# Reading a nanobody interface against an ArsR family regulator

The target is an ArsR family transcriptional regulator from Oceanospirillales, possibly a single domain of it.

Target sequence: MTPVELMKLLADETRLTSVIAMKSGPRCVCDLMEILQLSQPKVSRHLAILREAGLVETERRGQWVYYSLVPQLPAWVDQTINALAPVVIESVMESTPGITITPGESSACC

Starting nanobody: DVQLQESGGGLVQAGGSLRLSCAASGSISSMQLVGWWRQAPGKEREFVARILGDKSIRLADSVKGRFTISIDSAENTLALQMNRLKPEDTAVYYCFAWYNNGYWGQGTQVTVSS

Predicted structure:
């Protein structure tokens, strides 16, 4: 992955917020729909882009699919995401009152 | 896991002051973001103030000039000094920290009487 490829992936508010939300651990589509305030088809489309680019992976847990960041990302990729996280979290929590991003806090998967 | 514990809430008259503290199980000065949010009865949780890892500070417009946020490195606490309190500042105040994940405290009640 090149720096430009990463920047193009993150140059979308939905994808950027999804990546930051997954820093706290795996998320099902319903979690991401709530955080992003978007429909399932829109969220799934962006997750597919992230998965195809190799930034996100999936795991089936019973009848649900969970999305997470690939566990051994290059250090510069991981550091870029970490640098963006506090700014993105602040923005999300300001523009969508009541939304929280916490470990182990997830709604029931749809 | 980062555990957060708020203290310093209470009942105060309008125009008065309170100082909230948030203790953490990890080093507060090493967090990527630490801050305060609040939730009034019947309202959604809203931003109050935060400090980023580069130590830049932001406060909500509604509290600017009245509230001050700081880190006490010696005590490993995040503080919120609240001056010239108004009844509309009445809320449960929550400490929040981000370090590769987000963590909330249990909240402390602040009640401002007129």
């Amino acid at each position: 992955m090149t720096p430009v490829e990463l920047m193009k992936l993150l140059a979308d508010e939905t994808r950027l917020t999804s990546v930051i939300a997954m820093k706290s651990g795996p998320r099902c589509v319903c979690d991401l729909m709530e955080i992003l305030q978007l429909s399932q088809p829109k969220v799934s489309r962006h997750l597919a882009i992230l998965r195809e680019a190799g930034l996100v992976e999936t795991e089936r847990r019973g009848q649900w699919v969970y999305y997470s960041l690939v566990p051994q990302l290059p250090a510069w990729v991981d550091q870029t995401i970490n640098a963006l996280a506090p700014v993105v979290i602040e923005s999300v929590m300001e523009s969508t009152p009541g939304i929280t991003i916490t470990p182990g806090e997830s709604s029931a998967c749809c | 896991d980062v555990q957060l514990q708020e203290s310093g809430g209470g009942l105060v008259q309008a125009g008065g002051s309170l100082r909230l503290s948030c203790a953490a199980s990890g080093s507060i000065s090493s967090m990527q973001l630490v801050g305060w949010w609040r939730q009034a009865p019947g309202k959604e949780r809203e931003f109050v103030a935060r400090i980023l890892g580069d130590k830049s500070i932001r406060l909500a417009d509604s509290v600017k000039g009245r509230f001050t946020i700081s880190i006490d490195s010696a005590e490993n606490t995040l503080a919120l000094q609240m001056n010239r309190l108004k009844p509309e500042d009445t809320a449960v105040y929550y400490c929040f920290a981000w370090y590769n994940n987000g963590y909330w405290g249990q909240g402390t009640q602040v009640t401002v009487s007129s």

Every structure here is modelled, and every change in binding is judged by calculation rather than by experiment. Numbering runs sequentially along each chain, without an antibody scheme.

The nanobody starts out lying across the target's helical stretch from N82 to E94. From CDR1, Q32 and L33 meet the target's P86, while R50 and R58 of CDR2 form salt bridges to its acidic patch, E90 and E94. In CDR3, F96 and W98 cover a hydrophobic surface around the target's I89, and N101 and Y103 reach toward its P103. Framework residues W37 and W104 rest on the target's M93.

Swaps are always in the nanobody. Each mutant is compared with the template, the best design so far, which stays in place unless a mutant beats it.

## W98F and Y103V

What happens when both of these CDR3 aromatics shrink? Predicted binding is weaker. W98 lies against the target's I20, K23, A85, I89 and I101, and Y103 against P103, but the mutant cannot be placed reliably. Lost hydrophobic coverage at either position could be responsible.

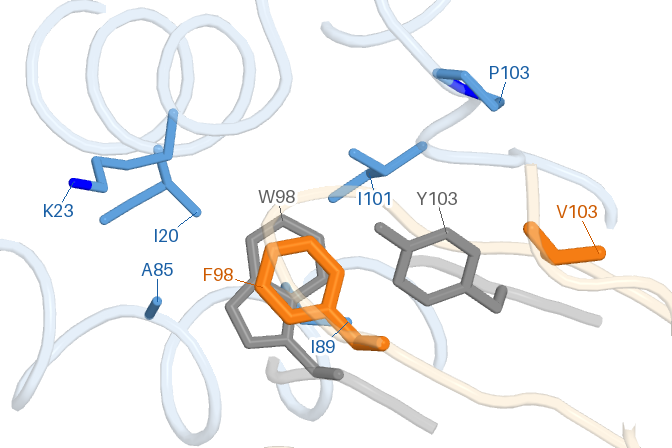
W98F and Y103V near target I20, K23, A85, I89 and P103, with old side chains gray, new ones orange and target residues blue. Only one of the repeated predictions is pictured each time, with dashes for its possible hydrogen bonds; some don't hold up in repeat predictions, and the text doesn't count them.

## F96W

How does a larger ring fare at this CDR3 position? Predicted binding is about the same. Tryptophan touches the target's I89 and M93 just as phenylalanine does, so the extra bulk apparently fits without adding anything. F96 stays.

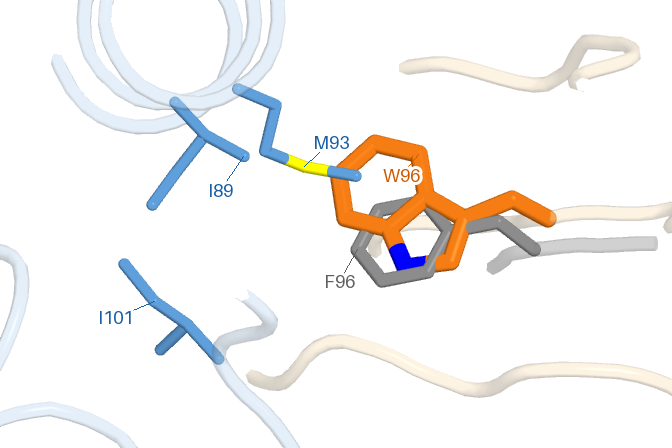
F96W beside target I89, M93 and I101.

## W98L and N101R

What about leucine and arginine together in CDR3? The pair is disfavored by the calculation, and its pose is uncertain. Leucine offers less surface than W98, while arginine replaces a residue that hydrogen-bonds to the target's S24 backbone and puts positive charge near its K23. Either might hurt.

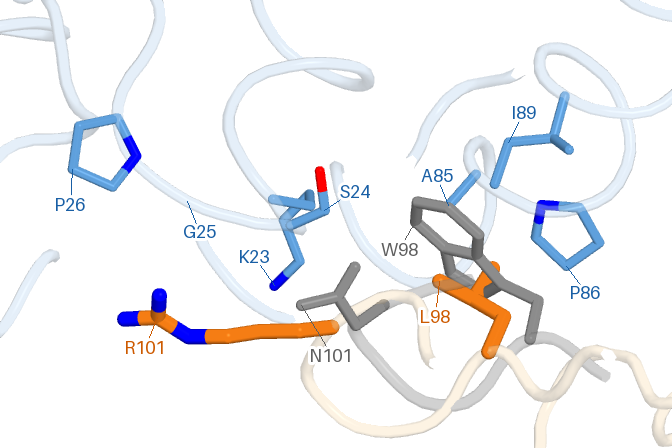
W98L and N101R with target K23, S24, A85 and I89.

## L33N

What does an amide do in place of this CDR1 leucine? It is predicted to weaken binding, leaving no dependable pose. L33 leans on the target's P86, whose nonpolar ring offers asparagine no hydrogen bond, so a greasy side chain probably suits the spot better.

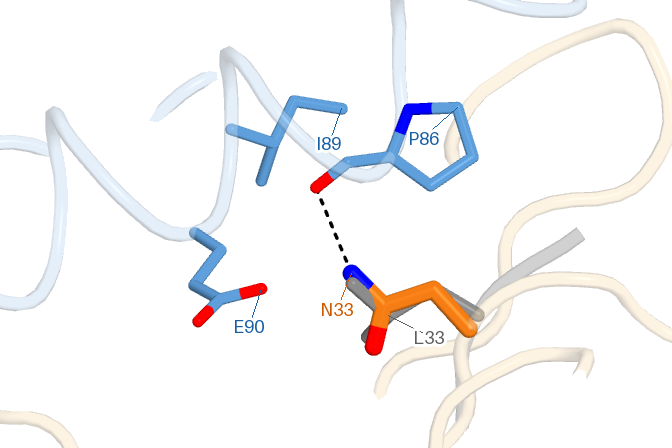
L33N near target P86, I89 and E90.

## Q32R

And arginine one position earlier? Predicted binding is weaker, and the model is unsure where the nanobody sits. Q32 hydrogen-bonds to the backbone of the target's N82 and touches P86, a fit that the longer, charged arginine may not reproduce.

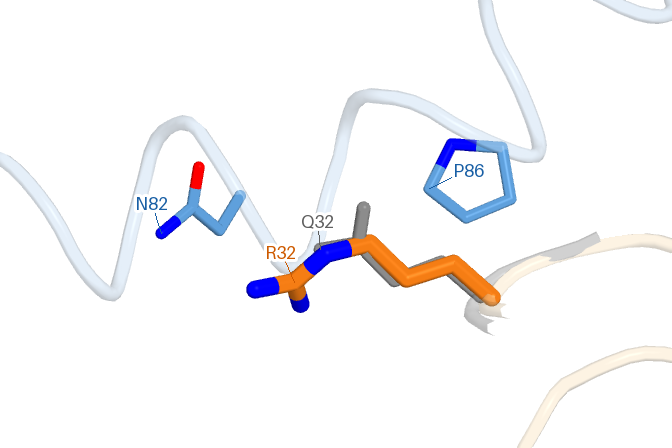
Q32R with target N82 and P86.

## L52P

How does proline fare in CDR2? The calculation shows no real preference. L52 only grazes the target's P86 and E90, so little seems lost when proline loses touch. Nearby, nanobody R50 gains a salt bridge to E94 as R58 loses its link to E90. The template keeps leucine.

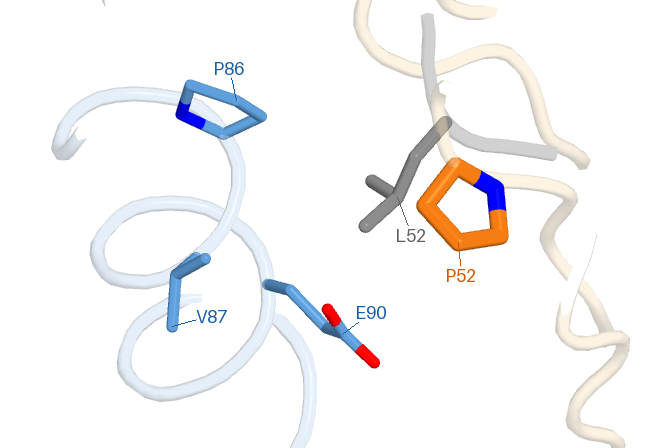
L52P near target P86, V87 and E90.

## G102M and Y103R

What follows from swapping these CDR3 neighbors? The mutant is favored by the calculation and becomes the template. Glycine hardly reaches the target, whereas methionine settles against its S24 and I101. Arginine gives up the tyrosine's contact with P103 and finds no steady partner, and nanobody L33 and W37 now reach the target's I89. Methionine's added surface is a plausible source of the gain, though neither swap is tested alone.

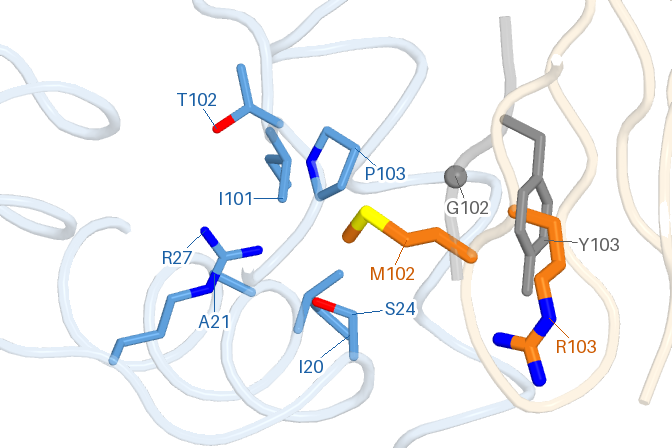
G102M and Y103R near target I20, S24, I101 and P103.

## R58I and W98Q

What if a CDR2 charge turns hydrophobic while a CDR3 ring turns polar? Predicted binding is much weaker, with no trustworthy pose. Isoleucine cannot keep R58's salt bridge to the target's E94, and glutamine seems a poor cover for A85 and I89. Their shares of the loss cannot be separated.

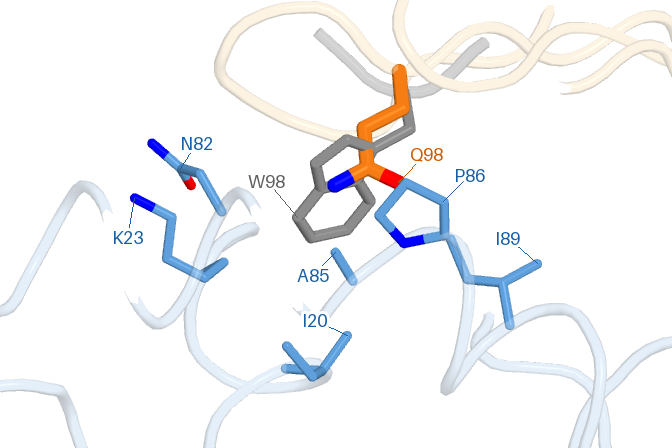
W98Q, with the mutant laid onto the earlier design's pose, near target I20, K23, A85 and I89.

## R58T

What does a small polar residue do here on its own? This swap is strongly disfavored by the calculation, which no longer settles on a pose. Threonine is short and neutral, so the loss probably reflects the missing salt bridge to the target's E94.

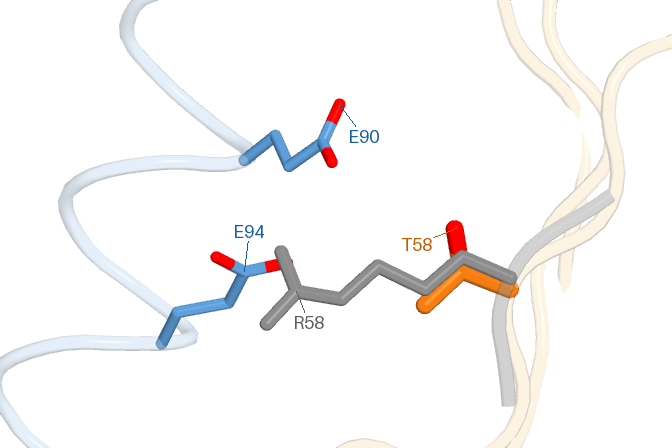
R58T with target E90 and E94.

## L33Q, L52R and F96N

How do polar swaps in all three CDRs play out? They are predicted to weaken binding greatly, and the placement becomes unreliable. In the template, L33 and F96 cover the target's P86, I89 and M93, while L52 brushes P86 and E90. Stripping that nonpolar cover is a likely cause, but no single swap can be blamed.

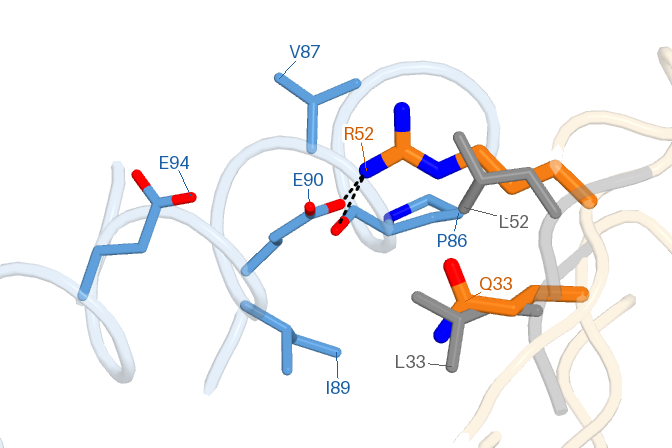
L33Q and L52R near target P86, I89, E90 and E94.

## R58I and N100Q

What about isoleucine at 58 with a longer amide in CDR3? Predicted binding is far weaker, without a credible pose. The salt bridge to the target's E94 is again removed, and glutamine may disturb N100's hydrogen bonds to its K23 and N82. Since replacing R58 alone is so costly, this says little about N100Q.

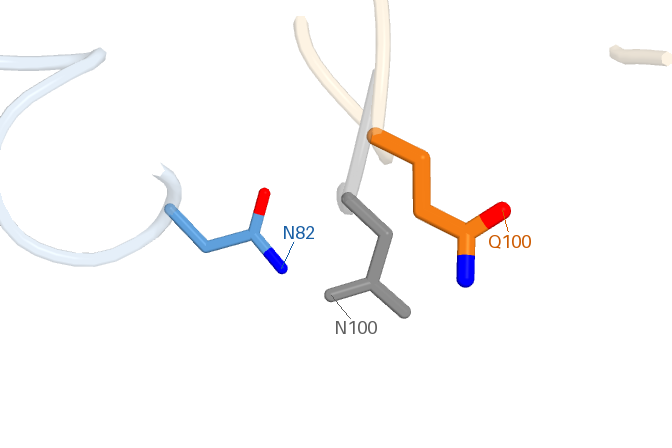
N100Q beside target N82.

## W98Y

How does tyrosine compare with tryptophan in CDR3? It is predicted to strengthen binding greatly, and the template takes it on. The ring still lies against the target's K23, A85 and I89, and tyrosine adds a hydrogen bond to N82. It lets go of I20, which nanobody M102 picks up. A slimmer ring with a polar tip seems to suit this partly polar site.

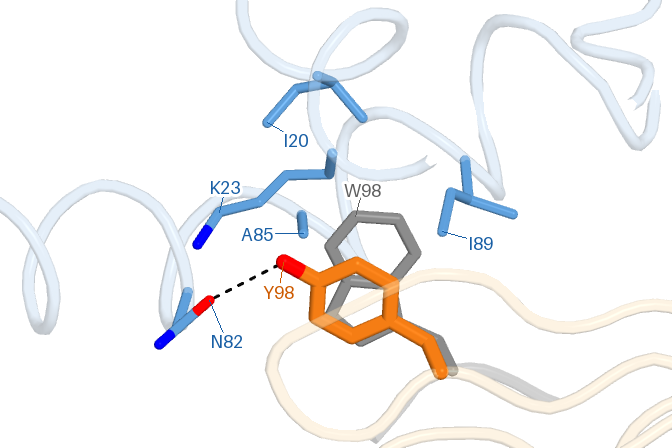
W98Y with target I20, K23, N82, A85 and I89.

## L52Y and N101A

What comes of a larger residue in CDR2 and a smaller one in CDR3? The combination is strongly disfavored by the calculation. Y52 rests on the target's P86, which leucine only skims, and A101 stays as marginal as asparagine near K23. Nanobody W37 loses its contact with I89 and its hydrogen bond to the M93 backbone, but these changes do not clearly explain so large a drop.

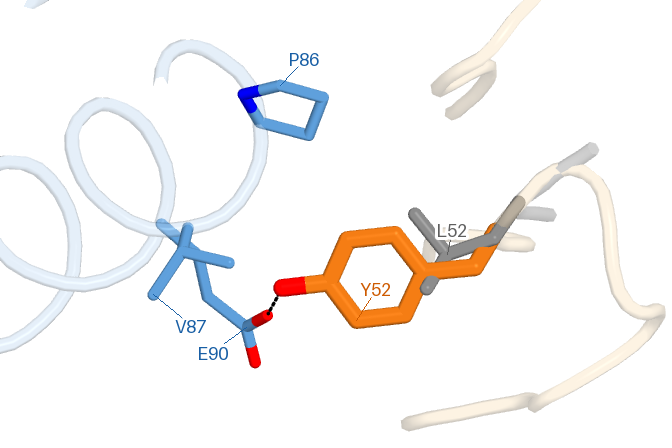
L52Y near target P86, V87 and E90.

## L52Y, N101A and R103Y

What if the same swaps come with tyrosine restored at 103? Predicted binding is stronger, and this mutant becomes the template. The pose shifts: Y52 now spreads over the target's P86, V87 and E90 and hydrogen-bonds to E90, while A101 and Y103 both meet the target's P103.

Only R103Y separates this mutant from the previous one, so it makes the difference in this setting, perhaps by seating CDR3 in a way that lets Y52 engage. The same W37 contacts are lost here too, so their loss alone cannot explain the previous result.

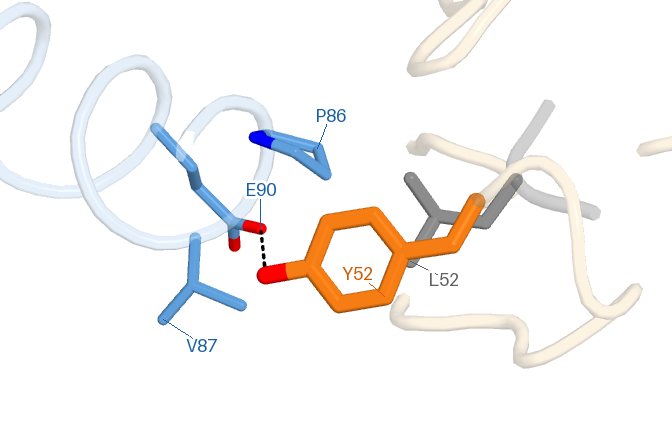
L52Y against target P86, V87 and E90.

## Q32M, R50W and Y52L

How does a more hydrophobic CDR1 and CDR2 fare? Predicted binding is much weaker, and the pose moves. M32 touches the target's N82 and P86 but lacks glutamine's backbone hydrogen bond. W50 contacts E90, M93 and E94, trading the salt bridge to E90 for a hydrogen bond, and L52 merely touches E90. Nanobody N100 also leaves the target's K23 and S24. The added nonpolar surface apparently fails to repay these losses.

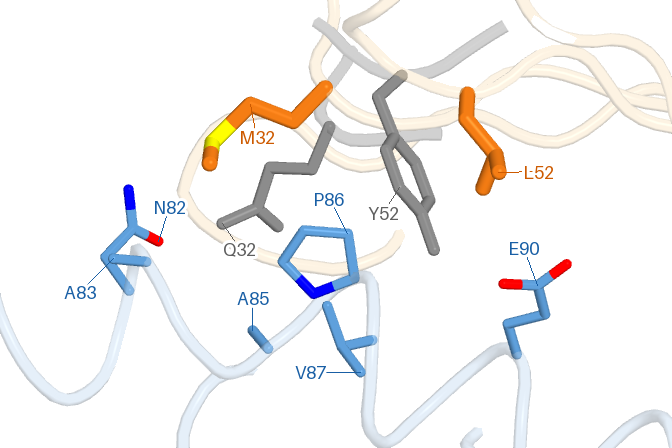
Q32M and Y52L near target N82, P86, V87 and E90.

## R58S and Y103R

What happens with serine in CDR2 and arginine back in CDR3? The pair is predicted to weaken binding sharply, leaving the pose in doubt. R58's salt bridges to the target's E90 and E94 are removed, along with the ring that lies on P103. Earlier mutants suggest that either loss could be costly here.

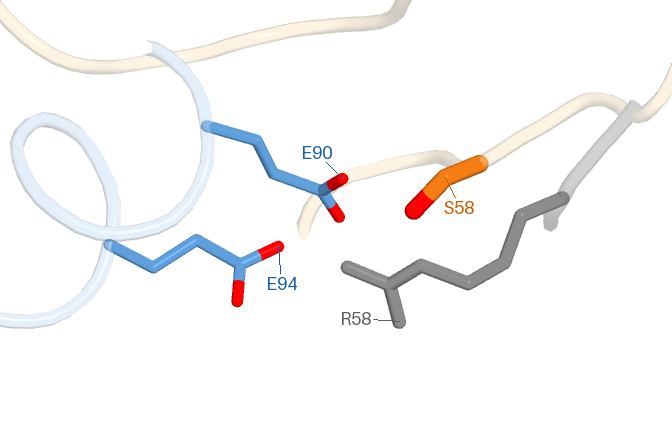
R58S with target E90 and E94.

## Y98W

What does the original tryptophan do in the present template? It is strongly disfavored by the calculation, and no reliable pose emerges. Y98 sits on the target's A85 and I89 but has no hydrogen bond to N82 in this template. Tyrosine's advantage may therefore owe more to its size and shape than to that bond.

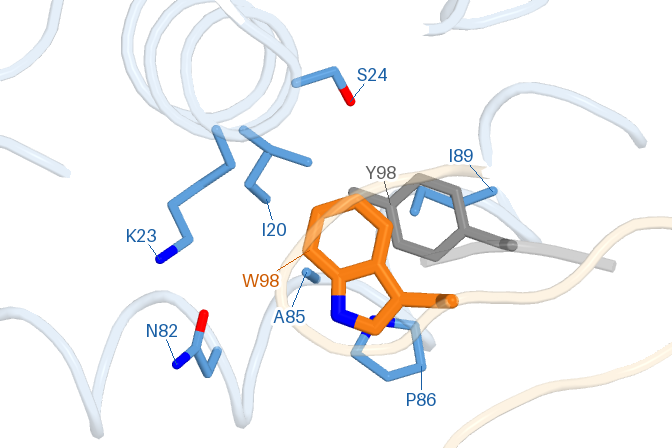
Y98W near target K23, N82, A85 and I89.

## What this target wants

The best design carries L52Y, W98Y, N101A and G102M. Its predicted binding is far stronger than that of the start, and its interface is modelled with confidence.

Final nanobody: DVQLQESGGGLVQAGGSLRLSCAASGSISSMQLVGWWRQAPGKEREFVARIYGDKSIRLADSVKGRFTISIDSAENTLALQMNRLKPEDTAVYYCFAYYNAMYWGQGTQVTVSS

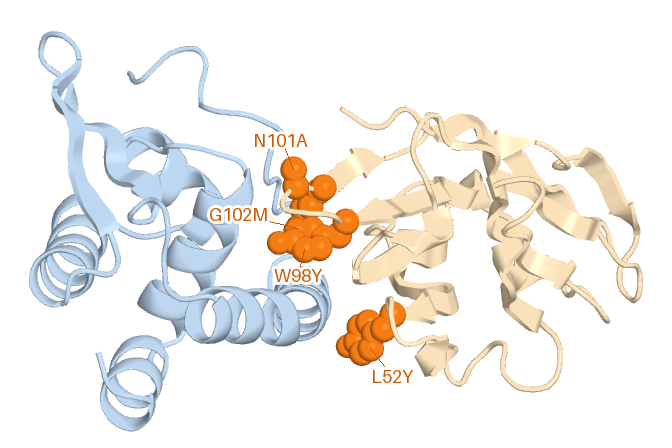
The final complex, with the target pale blue, the nanobody pale orange and side chains that differ from the start as orange spheres.

The predictions favor positive charge facing the target's E90 and E94, supplied by nanobody R58 and R50, with the clearest evidence for R58. Over the target's A85 and I89 they favor tyrosine at 98, and over M93 an aromatic at 96, where phenylalanine and tryptophan fare alike. They also favor keeping Q32 by the target's N82 and a nonpolar residue at 33.

The remaining preferences come from combinations. M102 lies along the target's I99 to I101 loop, while Y52, on P86, V87 and E90, is favored together with a small A101 and an aromatic Y103 against the target's P103.

The calculations argue against removing the charge at 58, returning to tryptophan at 98, putting arginine at 32, making the hydrophobic contacts polar, or pairing Y52 and A101 with arginine at 103.